# Nanobody edits against a Pseudomonas gas vesicle protein

Target, gas vesicle protein from Pseudomonas: MVWHGRQTDWLLQRLVQLVNNTELEFGITLTVDAGLISGQLISGKHYFKTMAEAFGGGSADETQEIRDAFKSLWLDEDEGGSPPVQFIHLKNARFFIGGQLEPHGVLWRGTIASVTGFNLGELVA

Starting nanobody binder, numbered sequentially along the chain: QVQLQESGGGLVQAGGSLRLSCAASGSITSDNIMGWYRQAPGKQREFVAISLQYLILYAGSVKGRFTISRDNAKNTVYLQMNSLEPEDTAVYYCNVLKGGEDYWGQGTQVTVSA

All structures and binding outcomes here were computed, and none was measured experimentally.

## Step 1: proline in place of Ile33, phenylalanine in place of Tyr54, arginine in place of Leu97

Introduced into the binder, these edits severely compromised the predicted affinity. No reliable pose emerged. In the starting binder, Ile33 (CDR1) had rested on target Leu11, and Leu97 (CDR3) on target Trp10 and Arg14. Tyr54 (CDR2) had contacted target Leu120 and hydrogen-bonded to the backbone there and at Gly121. A positive charge beside Arg14 may have been repelled, but the three edits could not be separated.

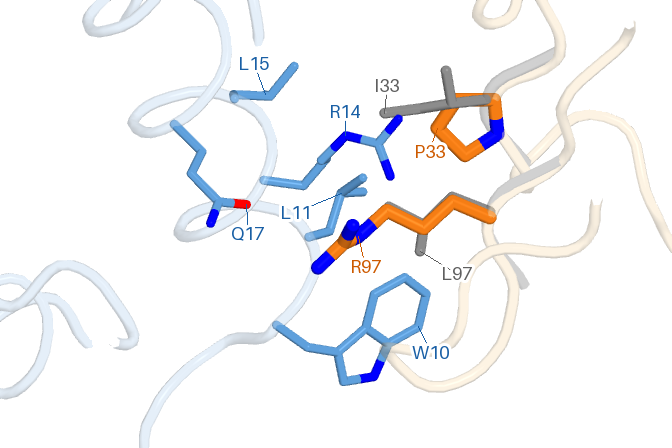
Arginine in place of Leu97 and proline in place of Ile33, overlaid on the earlier pose near target Trp10, Leu11 and Arg14, with old side chains gray, new ones orange and target residues blue. In every panel, a dashed line is a polar contact in that particular model; the discussion ignores those that don't recur across predictions.

## Step 2: histidine in place of Tyr54, methionine in place of Asn95, proline in place of Gly100

When these edits were introduced, binding was predicted to improve. In CDR3, Gly100 had only grazed target Trp10, whereas Pro100 settled against it. Proline stacks well on aromatic rings and stiffens loops, so it was a plausible contributor. His54 lost the tyrosine's contacts with target Leu120 and Gly121, and Met95 lost a faint touch on target Arg14. This variant became the parent sequence, the base for further edits.

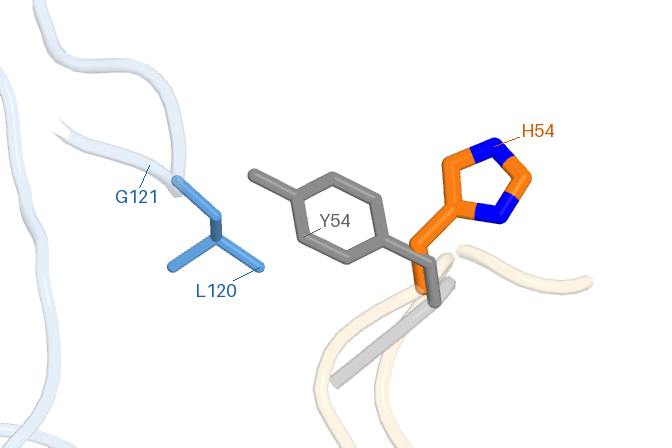
Histidine in place of Tyr54, near target Leu120 and Gly121.

## Step 3: glutamate in place of Asp31, serine in place of His54, glycine in place of Pro100

With these edits, the complex was expected to form less readily. Gly100 gave up the proline's contact with target Trp10 and made a backbone hydrogen bond to target Arg14. Glu31 brushed target Leu11, which binder Leu52 also reached, while position 54 still had no stable partner. The new contacts apparently did not compensate, consistent with a useful role for proline. The parent sequence was kept.

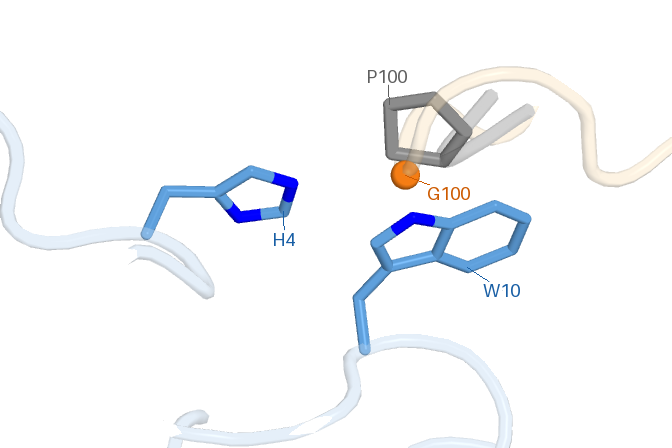
Glycine in place of Pro100, near target His4 and Trp10.

## Step 4: valine in place of Asp31, methionine in place of Leu52, glutamate in place of Asp102

This set was annotated as strongly affinity-reducing in the prediction. The binder could not be placed with confidence. Asp31 had lacked a stable partner, but Leu52 had nestled against target Leu15 and Leu120, and Asp102 had formed a salt bridge with target Arg14. Both replacements at those contacts preserved the general chemistry, so their greater length may have mattered, though neither was tested alone.

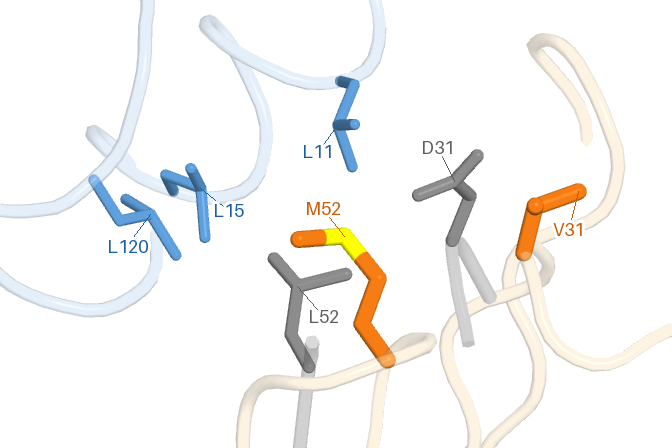
Methionine in place of Leu52 and valine in place of Asp31, near target Leu11, Leu15 and Leu120.

## Step 5: valine in place of Leu97

Relative to the parent sequence, valine in place of Leu97 was predicted to bind about the same. Like leucine, it lay against Trp10 and Arg14 on the target's helix. The site apparently tolerated a smaller nonpolar side chain without rewarding it, and leucine stayed.

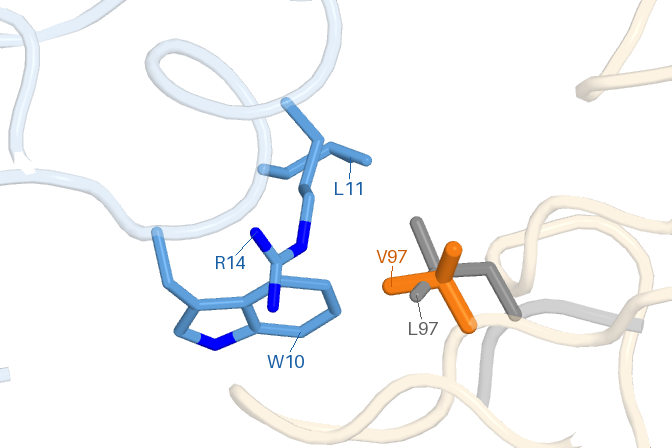
Valine in place of Leu97, near target Trp10, Leu11 and Arg14.

## Step 6: valine in place of Pro100

Introduced into the binder, valine in place of Pro100 gave a greatly compromised computed affinity. Proline had leaned on target Trp10, but the valine variant yielded no dependable pose. Both residues are small and nonpolar, which suggested that proline's ring shape or its restraint on CDR3 mattered beyond hydrophobicity.

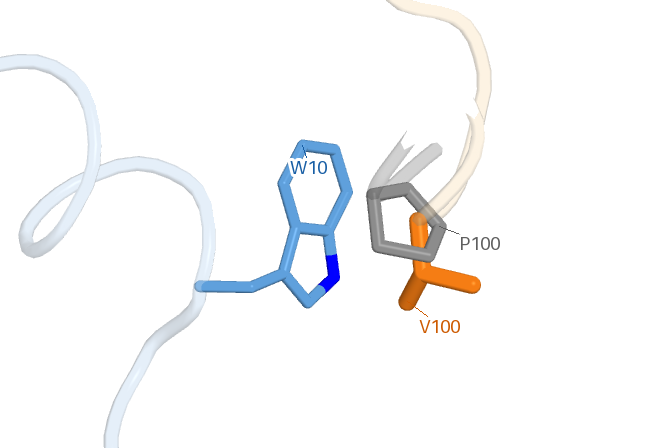
Valine in place of Pro100, near target Trp10.

## Step 7: phenylalanine in place of Leu57

When phenylalanine was introduced in place of Leu57, modelled binding weakened sharply. Leu57, in CDR2, had fitted against target Leu24 in a loop and Phe26 in a strand. Phenylalanine is also hydrophobic, but its broad, rigid ring may have suited that space poorly. The pose was too uncertain to confirm this.

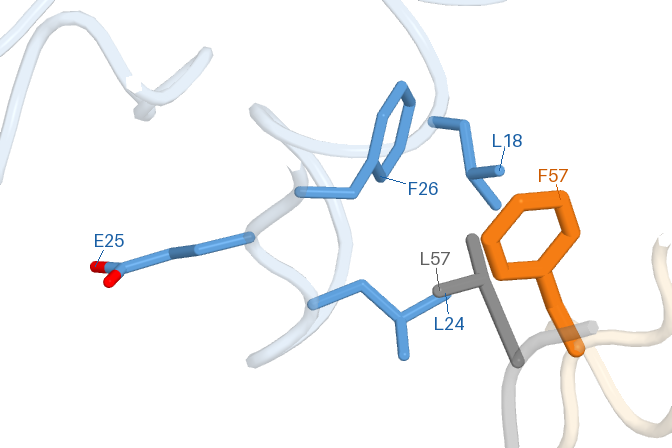
Phenylalanine in place of Leu57, near target Leu18, Leu24 and Phe26.

## Step 8: asparagine in place of Ile33, valine in place of Ile50, phenylalanine in place of Leu57

With these edits, the complex was predicted to form far less readily. No convincing arrangement was found. Asn33 put a polar group where isoleucine had met target Leu11, and Val50 shortened a CDR2 side chain that had reached target Leu18. Since Phe57 alone had produced a large drop, little could be concluded about the other two.

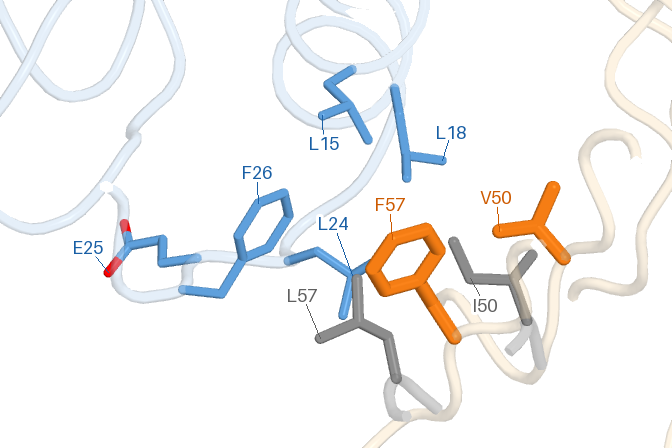
Phenylalanine in place of Leu57 and valine in place of Ile50, near target Leu18, Leu24 and Phe26.

## Step 9: tyrosine in place of Ile33, phenylalanine in place of Gly99, isoleucine in place of Pro100

The computed annotation for this set was strongly affinity-reducing. The binder's position was left unresolved. Previously, Ile33 had contacted target Leu11, Gly99 had skimmed target Trp10, and Pro100 had rested on that same tryptophan. Added aromatic bulk could have crowded the helix, although losing proline was a sufficient candidate explanation.

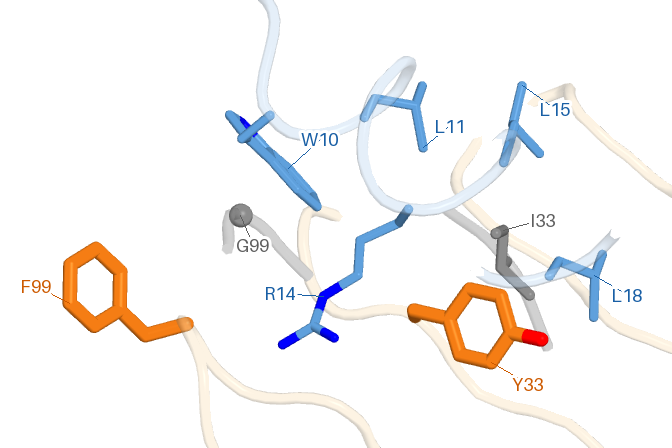
Tyrosine in place of Ile33 and phenylalanine in place of Gly99, near target Trp10, Leu11 and Arg14.

## Step 10: glutamate in place of Asp31, histidine in place of Leu52, isoleucine in place of Leu97

Relative to the parent sequence, this variant was expected to bind far worse. It gave no trustworthy pose. Glu31 altered a position without stable contacts, and Ile97 resembled the valine already tolerated beside target Trp10 and Arg14. Suspicion therefore fell on His52, a polar ring where leucine had met target Leu15 and Leu120, though that edit was not isolated.

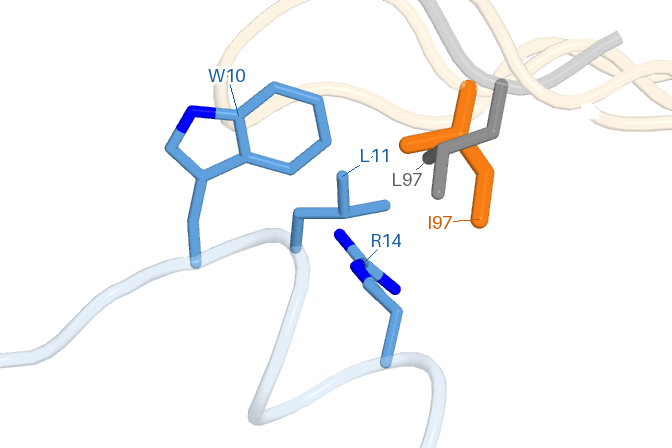
Isoleucine in place of Leu97, near target Trp10, Leu11 and Arg14.

## Step 11: tryptophan in place of Ile33, tyrosine in place of Leu55, isoleucine in place of Leu57

Introduced together, these edits badly compromised the modelled affinity. No pose could be established. Large rings replaced the aliphatic side chains at position 33, against target Leu11, and position 55 in CDR2, against target Phe26 and Leu120. Ile57 shifted the branching beside target Leu24 and Phe26. Any of these might have spoiled the fit, and the step 2 variant remained the parent sequence.

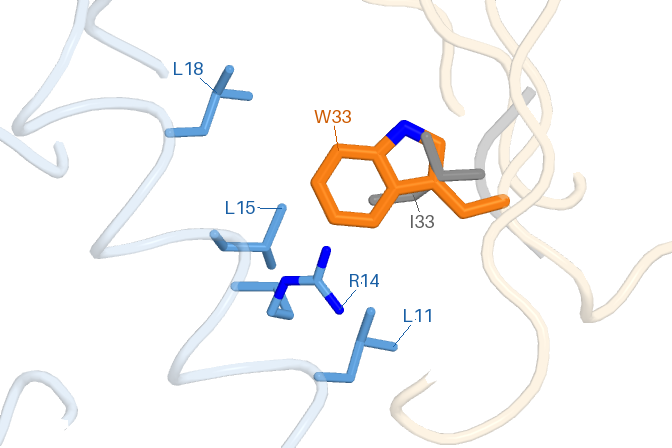
Tryptophan in place of Ile33, near target Leu11, Arg14 and Leu15.

## Step 12: methionine in place of Ile33, asparagine in place of Met95, lysine in place of Glu101

When these edits were introduced, predicted binding improved. Ile33 had contacted target Leu11, whereas the longer, flexible Met33 lay against target Arg14. The restored Asn95 lightly touched that arginine, and binder Tyr37, in the framework, gained a hydrogen bond to it. Position 101 had no lasting contact before or after. Closer engagement of Arg14 was a plausible cause, though no single edit could be credited. This variant became the parent sequence.

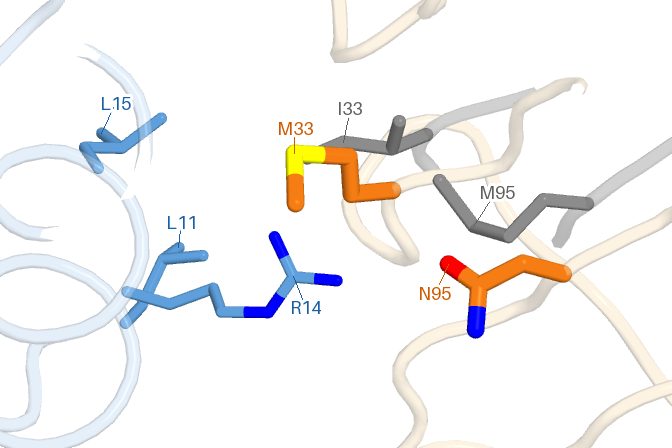
Methionine in place of Ile33 and asparagine in place of Met95, near target Leu11, Arg14 and Leu15.

## Step 13: glutamate in place of Leu55

With glutamate in place of Leu55, the modelled complex formed much less readily. Leucine had spanned target Phe26 and Leu120, while glutamate reached only Leu120. Binder Ile50 also lost target Leu18, and binder Gln53 and His54 lost the contacts they had by then made with Leu120. Placing a charge against this nonpolar patch probably carried a dehydration cost and unsettled CDR2.

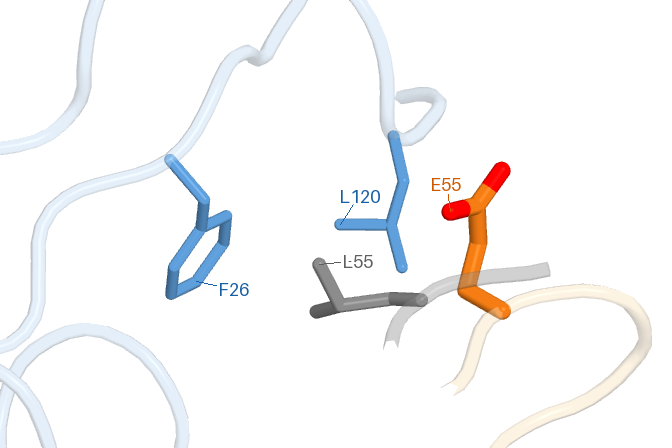
Glutamate in place of Leu55, near target Phe26 and Leu120.

## Step 14: arginine in place of Leu55

Arginine in place of Leu55 was annotated as strongly affinity-reducing by the computation. It too kept target Leu120 and lost Phe26, while binder Leu52, Gln53 and His54 all came away from Leu120. Since opposite charges gave similar results, the patch seemed to need a nonpolar partner. Leucine was retained.

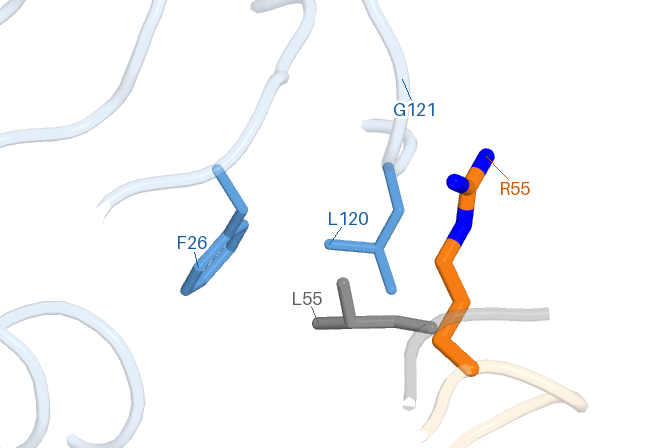
Arginine in place of Leu55, near target Phe26, Leu120 and Gly121.

## Step 15: phenylalanine in place of Leu97

Relative to the parent sequence, phenylalanine in place of Leu97 was predicted to bind better. It preserved leucine's contacts with target Trp10 and Arg14 and extended to Leu11. Binder Asn95 gained a hydrogen bond to Arg14, and binder Asp102 pressed against that arginine too. The ring probably covered more of the helix than leucine or valine could, and aromatic faces pair well with both tryptophan and arginine. The edit was carried forward.

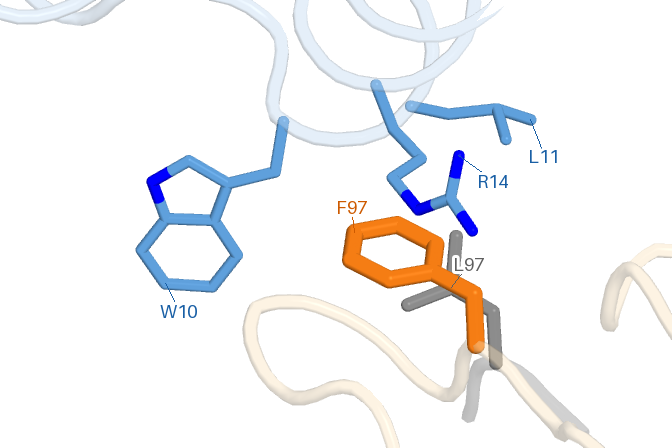
Phenylalanine in place of Leu97, near target Trp10, Leu11 and Arg14.

## Step 16: valine in place of Leu57, phenylalanine in place of Tyr58, isoleucine in place of Pro100

Introduced into the binder, this set compromised the expected affinity. The shorter Val57 kept target Leu24 but lost Phe26. Phe58 only brushed Leu24, as tyrosine had, and Ile100 maintained contact with target Trp10. Binder His54 gained a hydrogen bond to the target's Leu120 backbone, but binder Asn95 lost its bond to Arg14. Shorter reach at position 57 or a looser CDR3 could have been responsible. The parent sequence stood.

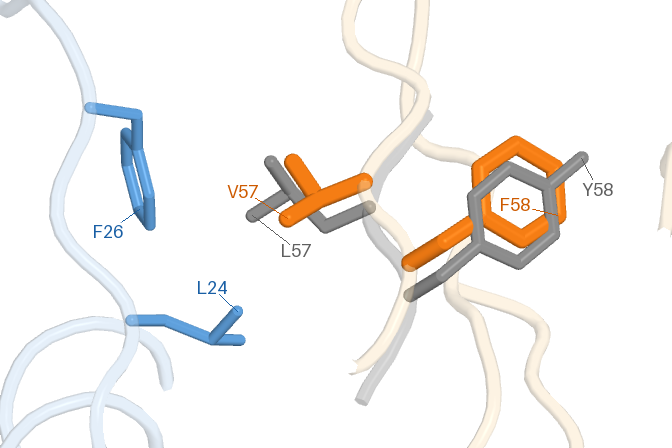
Valine in place of Leu57 and phenylalanine in place of Tyr58, near target Leu24 and Phe26.

## Step 17: tyrosine in place of Leu57

When tyrosine was introduced in place of Leu57, predicted binding weakened greatly. Tyrosine still met target Leu24 and Phe26, but binder Phe47 and Ile50 lost target Leu18, and binder Gln53 lost target Leu120. The ring may have wedged the surrounding surfaces apart, which would also fit the phenylalanine result. The edit was dropped.

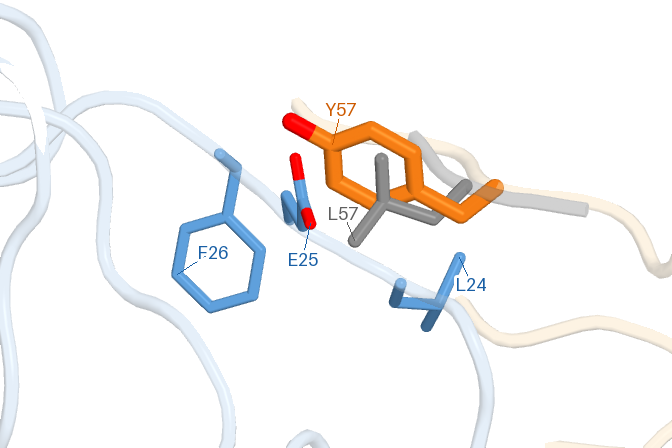
Tyrosine in place of Leu57, near target Leu24, Glu25 and Phe26.

## The resulting design

The step 15 variant was the best overall and was predicted to bind far better than the start, with a moderately confident interface. Its net changes were Met33, His54, Phe97, Pro100 and Lys101.

Final sequence: QVQLQESGGGLVQAGGSLRLSCAASGSITSDNMMGWYRQAPGKQREFVAISLQHLILYAGSVKGRFTISRDNAKNTVYLQMNSLEPEDTAVYYCNVFKGPKDYWGQGTQVTVSA

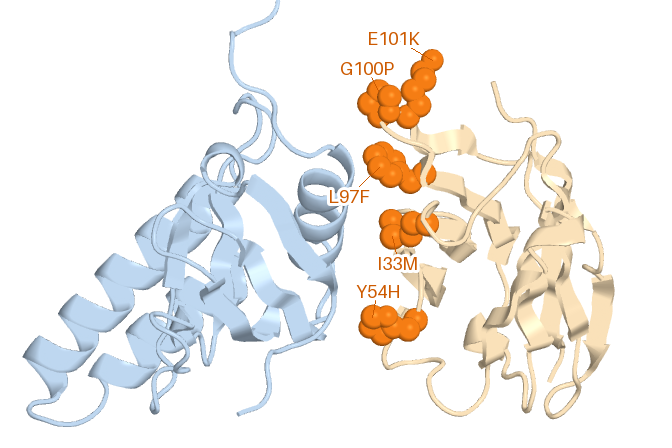
The whole final complex, with the target pale blue, the binder pale orange and side chains that differ from the start as orange spheres.

## What the target wanted from a binder

Along the target's helix, the predictions favored an aromatic side chain at binder position 97, covering Trp10, Leu11 and Arg14, and proline at position 100 against Trp10. Target Arg14 was best served by mixed chemistry: a salt bridge from binder Asp102, hydrogen bonds from Tyr37 and Asn95, and nonpolar contact from Met33. The separate value of these partners, and of His54 and Lys101, remained untested.

Across the adjoining hydrophobic surface, the predictions favored retaining nonpolar side chains. Binder Phe47 covered target Leu18, Thr22 and Leu24, Ile50 met Leu18, and Leu52 joined Leu11 and Leu15 to Leu120, which binder Gln53 and His54 also contacted. Leucine was preferred at binder position 55, against target Phe26 and Leu120, and at position 57, against Leu24 and Phe26. The clearest things to avoid, by these predictions, were either charge at position 55, an aromatic ring at position 57, and valine in place of Pro100.